Engineer: The target is a DUF3310 domain-containing protein from Bifidobacteriaceae.

Target sequence: MSTPEYYKYDDGETHFECFDISRYYSGDWARVIQYVFRWQKKGGVEDLEKALACAKDARGNGMTPHPIIKSHILRRTINKKLYILWTQDFSNASKVWKNIKMHYDATDEVIDALEEMIRGAK

Starting minibinder: MLYSRARIVAFVKKLQKDPEEIEVMAQLLTYLSEGRVDDARAVARRYGESKGRDEEEIENIFMTAEDSLDLLKKQ

Modelled complex:
């Protein structure tokens, strides 16, 4: 089964899939990443609202956007992909990608960014 | 080749909005462009510690500077 187009990143130089990042996060944070990655091509504002709900659930349960793997090599590759998403403003979500990349206790910052994105999309 | 401080700051402002982050990243890129890796790592550590970041997050700050310098060189 092939990956849907709305889960692919390709800028002509670099290509990867959303799952190359999201599979290394806890369930709620994996879903935040997936909904934010795809929202402009699939679910629109409803995907952002789903991401917000997942982020709020994570906050209520004390889950942070810390990747759940120990491999330094994998962490570096994930970090580079998040850098690309951030600096390209992929899916109009640079604040989400930057905060997930840069600090592992960024739950409130991601929630704020999602709320801003939802207000701007309406 | 070395980059002027003004060019580094202008580039960093394309990526960062917060004045403190701009200053820190500009310092990191300046040191890295001069080959002063240990000085750059010290800046990343001081900044990360001031923000309560762990060792992995401090390394992420340093890697961000490396990736940003690579991006600057392509321009």
């Amino acid at each position: 089964m092939s990956t849907p187009e709305y889960y692919k990143y390709d800028d002509g130089e670099t290509h990867f899939e959303c799952f190359d990042i999201s599979r290394y996060y806890s369930g709620d944070w994996a879903r935040v990443i997936q909904y934010v990655f795809r929202w402009q091509k699939k679910g629109g504002v409803e995907d952002l609202e789903k991401a917000l709900a997942c982020a709020k659930d994570a906050r209520g349960n004390g889950m942070t956007p810390h990747p759940i793997i120990k491999s330094h090599i994998l962490r570096r590759t994930i970090n580079k992909k998040l850098y690309i998403l951030w600096t390209q403003d992929f899916s109009n979500a640079s604040k989400v990608w930057k905060n997930i990349k840069m600090h592992y206790d960024a739950t409130d910052e991601v929630i704020d960014a999602l709320e801003e994105m939802i207000r701007g999309a309406k | 080749m070395l980059y002027s401080r003004a060019r580094i700051v202008a580039f960093v402002k394309k990526l960062q909005k917060d004045p403190e982050e701009i200053e820190v990243m500009a310092q990191l890129l300046t040191y890295l462009s001069e080959g002063r890796v240990d000085d750059a790592r010290a800046v990343a550590r001081r900044y990360g510690e001031s923000k309560g970041r762990d060792e992995e997050e401090i390394e992420n700050i340093f890697m961000t500077a490396e990736d940003s310098l690579d991006l600057l060189k392509k321009q």

Analyst: Every structure and every change in binding here is computed, not measured.

Engineer: Should the binder mutations E56→Q and K74→Y make binding worse?

Analyst: Yes, far worse by prediction. E56 forms a salt bridge with the target's R75, and K74 with its E13. Both charges disappear, and the model cannot place the variant reliably. Neither mutation can be blamed individually.

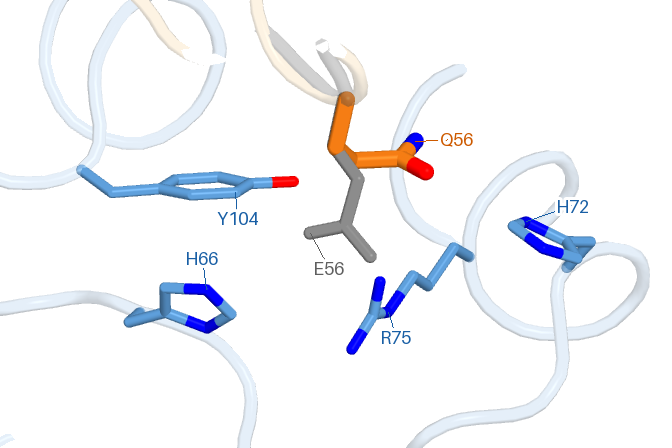
E56→Q on the earlier pose near the target's H72, R75 and Y104, with the old side chain gray, the new one orange and target residues blue. The close-ups each come from a single predicted structure, whose polar contacts are dashed; a bond that most other predictions lack is treated as absent in the text.

Engineer: Would N60→Y with S68→V strengthen the grip?

Analyst: No, the predicted grip is much weaker, with no dependable pose. On the binder's fourth helix, N60 hydrogen-bonds to the target's N79 and K101 backbone, and S68 to its Y83. Replacing these small polar side chains may disrupt either site.

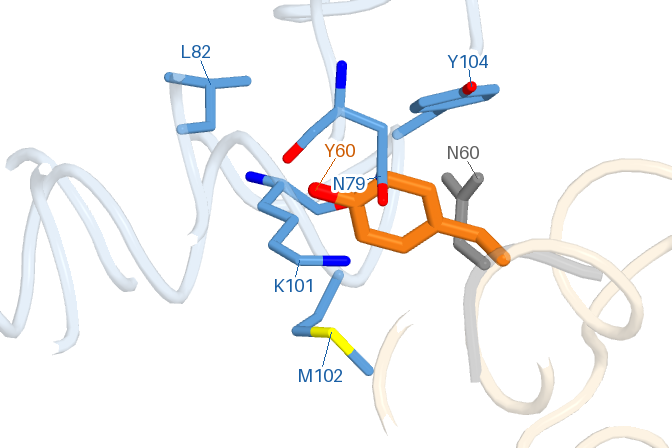
N60→Y on the earlier pose, near the target's N79, K101 and M102.

Engineer: What would you expect from M63→Q?

Analyst: Expect stronger binding. In the same helix, methionine rests against the target's R76 and N79. Glutamine stays against R76 and hydrogen-bonds to its backbone, so an amide seems to suit this polar patch. The binder's T64 and L71 also gain packing. This becomes the best design so far.

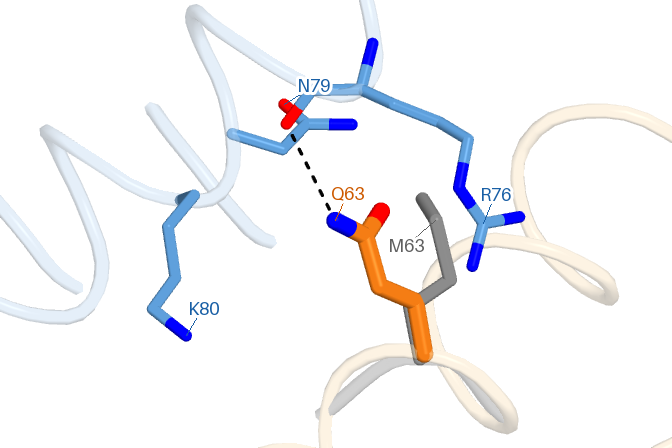
M63→Q beside the target's R76, N79 and K80.

Engineer: Does adding Q16→H and T64→M improve binding?

Analyst: No, predicted binding is far worse. Q16, in a loop, lies against the target's W86 and hydrogen-bonds to K98. T64 nestles among the target's Y83, W86 and M102 and bonds to K101. The binder shifts, leaving histidine only grazing the target and methionine packed against M102 alone. Either mutation could be responsible.

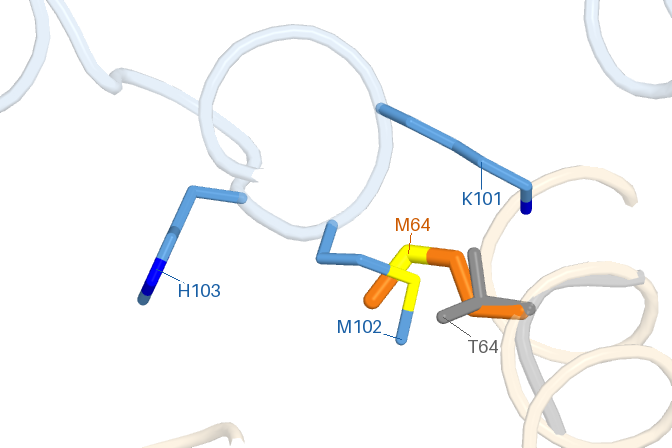
T64→M near the target's K101, M102 and H103, with the old binder overlaid on the new pose.

Engineer: Which way does binding move with N60→Y alone?

Analyst: Sharply downward in the prediction, with no credible pose. In the best design so far, N60 hydrogen-bonds to both the side chain and backbone of the target's K101. A bulky ring probably cannot reproduce that arrangement.

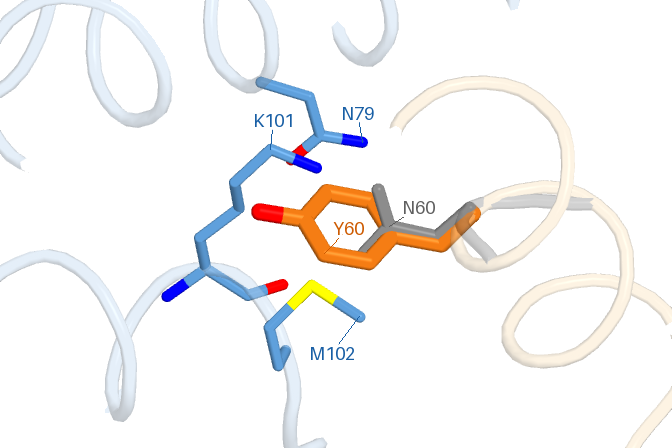
N60→Y on the earlier pose, beside the target's N79, K101 and M102.

Engineer: With E21→K, does the binder become less sticky?

Analyst: Yes, it is predicted to be much less sticky. E21, on the second helix, forms a salt bridge with the target's K98. Lysine would put two positive charges together, which may be why no clear pose emerges.

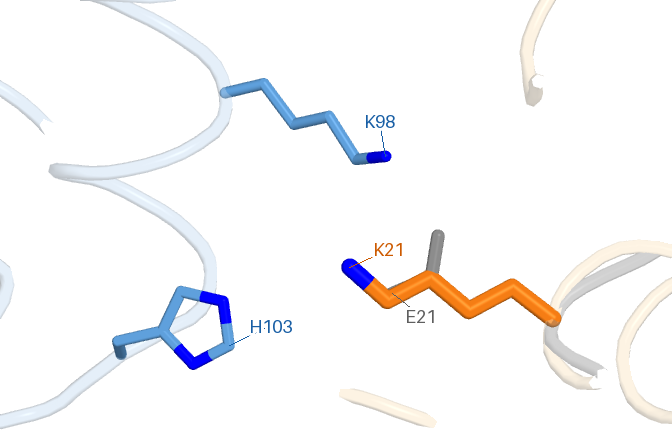
E21→K on the earlier pose, near the target's K98 and H103.

Engineer: Should N60→E bind worse than the best design so far?

Analyst: Yes, the model ranks it far lower. Glutamate gains a salt bridge with the target's R75 and contacts N79, but loses the bonds to K101. The binder's Q16 and E57 each lose a hydrogen bond too. With the tyrosine result, this suggests that asparagine's short amide fits particularly well.

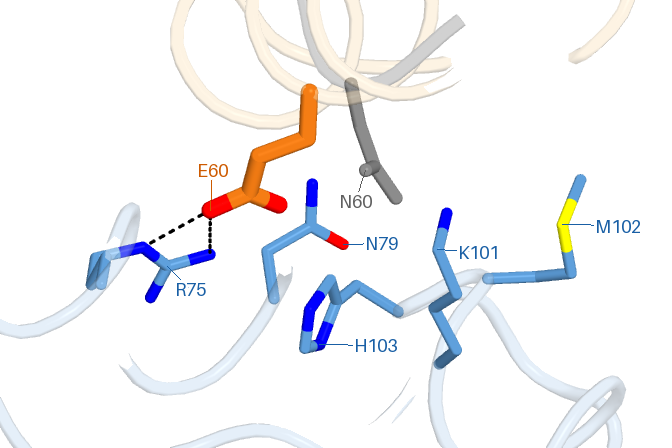
N60→E among the target's R75, N79 and K101.

Engineer: Would E66→K tighten the binder's hold?

Analyst: No, the computed hold weakens greatly, and the pose is uncertain. E66, on the fourth helix, pairs with the target's R76. Reversing its charge probably turns attraction into repulsion.

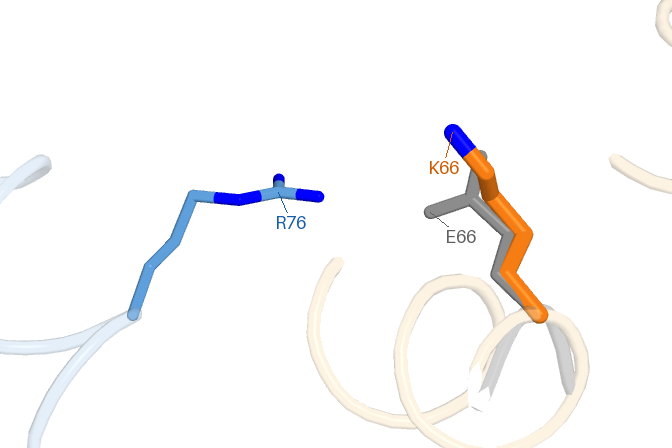
E66→K on the earlier pose, beside the target's R76.

Engineer: What happens with T64→W?

Analyst: Expect much weaker binding, with no reliable placement. Threonine fits against the target's Y83, W86 and M102 while offering a hydroxyl to K101. Tryptophan lacks that hydroxyl and is probably too large for the space.

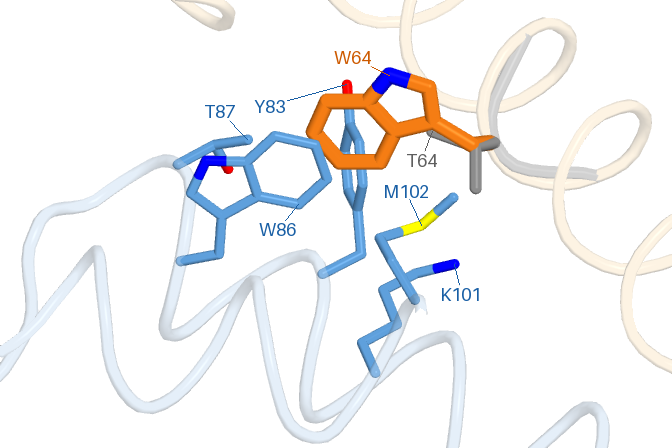
T64→W on the earlier pose, among the target's Y83, W86, K101 and M102.

Engineer: Does E57→N improve binding?

Analyst: No, it is predicted to be roughly neutral. Asparagine loses glutamate's hydrogen bond to the backbone of the target's Y104 but still packs against that loop residue. The bond seems dispensable. E57 stays.

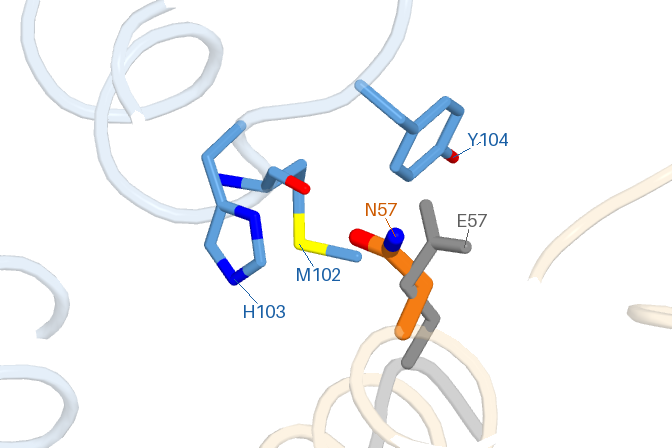
E57→N beside the target's M102, H103 and Y104.

Engineer: In which direction do I61→V and E66→H take binding?

Analyst: Steeply downward by prediction, without a trustworthy pose. I61 only brushes the target's M102, whereas E66 has the salt bridge to its R76. Losing that bridge is a plausible cause, though trimming the isoleucine may also matter.

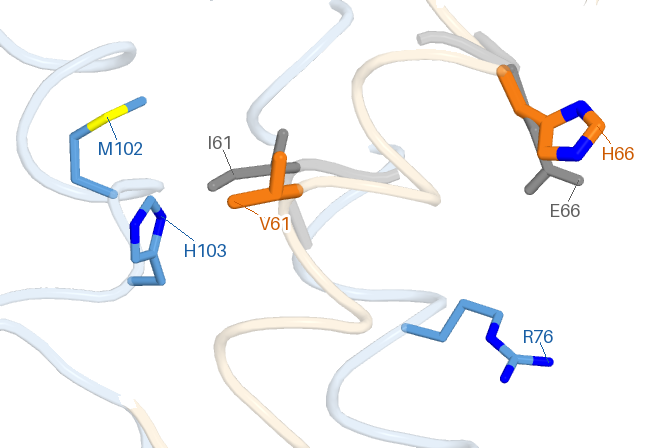
I61→V and E66→H with the target's R76, M102 and H103.

Engineer: Do T64→I and S68→R make the binder less sticky?

Analyst: Yes, far less in the model, which finds no convincing pose. Both mutations replace a hydroxyl with something larger, where the old residues bond to the target's K101 and Y83. Crowding or lost hydrogen bonds could explain it, but their effects cannot be separated.

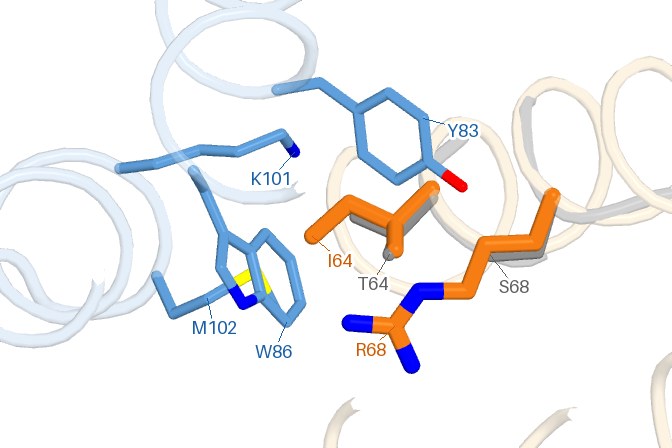
T64→I and S68→R on the earlier pose, near the target's Y83, W86 and K101.

Engineer: Should S68→V by itself bind worse?

Analyst: Yes, it should bind far worse. Valine's side chain cannot hydrogen-bond, and the bonds to the target's Y83 vanish. The binder shifts, bringing valine against the target's M102 and taking Q16 away from W86 and K98. Bonding to Y83 may help fix the helix in place.

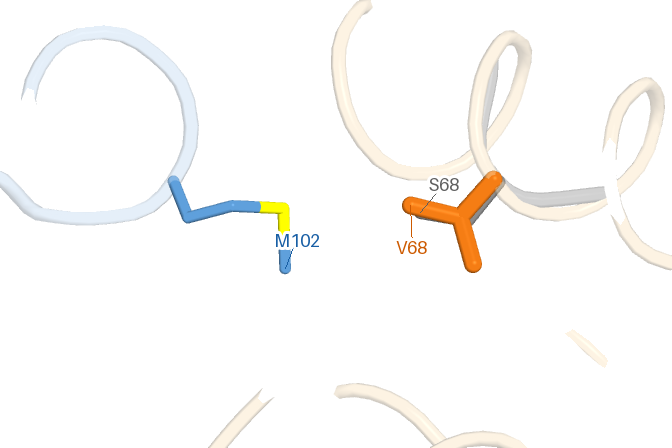
S68→V near the target's M102, with the old binder overlaid on the new pose.

Engineer: Would S68→H with D70→E strengthen the grip?

Analyst: Yes, the predicted grip strengthens. Histidine preserves the hydrogen bonds to the target's Y83 and packs against both Y83 and W86, so a larger residue can fit here. D70 has no lasting contact, but the longer glutamate reaches the target's K80 to form a salt bridge. Either or both may help, and both enter the best design so far.

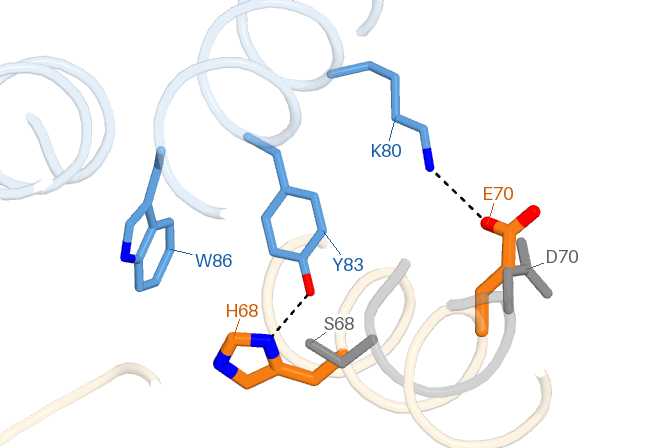
S68→H and D70→E beside the target's K80, Y83 and W86.

Engineer: What would you expect from adding L15→Y?

Analyst: Expect stronger binding. On the first helix, leucine touches the target's T87 and makes a backbone hydrogen bond with W86. Tyrosine keeps both and also packs against W86, while the binder's H68 gives up that contact. The broad aromatic ring probably covers this surface better. The mutation is kept.

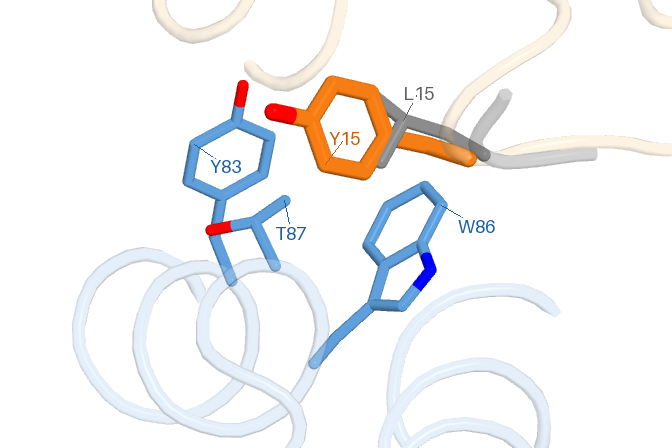
L15→Y near the target's Y83, W86 and T87.

Engineer: Does K17→E improve binding?

Analyst: No, computed binding is about the same. This loop lysine has no persistent target contact, and glutamate merely skims the target's K95, apparently too little to matter. K17 stays.

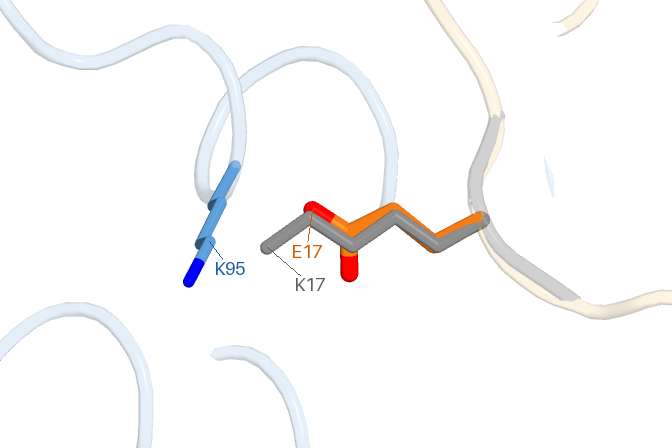
K17→E near the target's K95.

Engineer: Which design is best overall?

Analyst: The one carrying M63→Q, S68→H, D70→E and L15→Y. It is predicted to bind far better than the start, and its interface is modelled with confidence.

Final sequence: MLYSRARIVAFVKKYQKDPEEIEVMAQLLTYLSEGRVDDARAVARRYGESKGRDEEEIENIFQTAEDHLELLKKQ

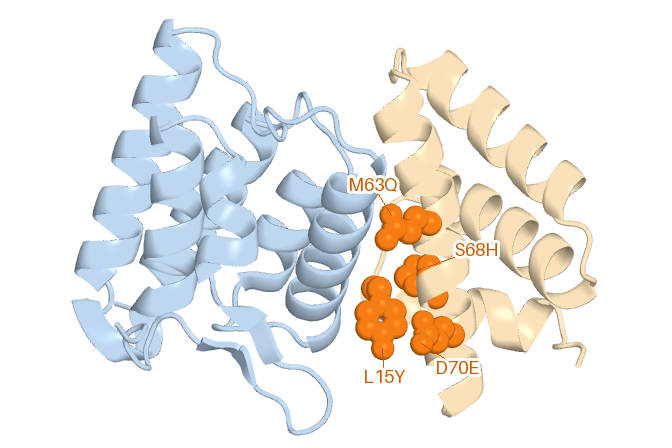
The final complex, with the target pale blue, the binder pale orange and the changed side chains as orange spheres.

Engineer: What does this target want from a binder?

Analyst: The predictions favor an interface carried mainly by the binder's fourth helix, with side chains that both pack and hydrogen-bond. They favor asparagine at 60 for the target's N79 and K101, glutamine at 63 against its R76 and N79, and a small threonine at 64 among its Y83, W86 and M102. Position 68 suits a residue that bonds to the target's Y83, such as serine or histidine, and position 15 suits tyrosine against its W86 and T87.

Around that core, they favor glutamates at 21 and 66 facing the target's K98 and R76. The binder's D67 and E70 pair with the target's K80, and its K74 with E13, though none of these is tested alone. Positions 17 and 57 each tolerate the one mutation tried.

The predictions argue against lysine at 21 or 66, tyrosine or glutamate at 60, a bulky hydrophobic residue at 64, and valine at 68. A new salt bridge or packing contact does not appear to compensate for disrupting the central hydrogen bonds.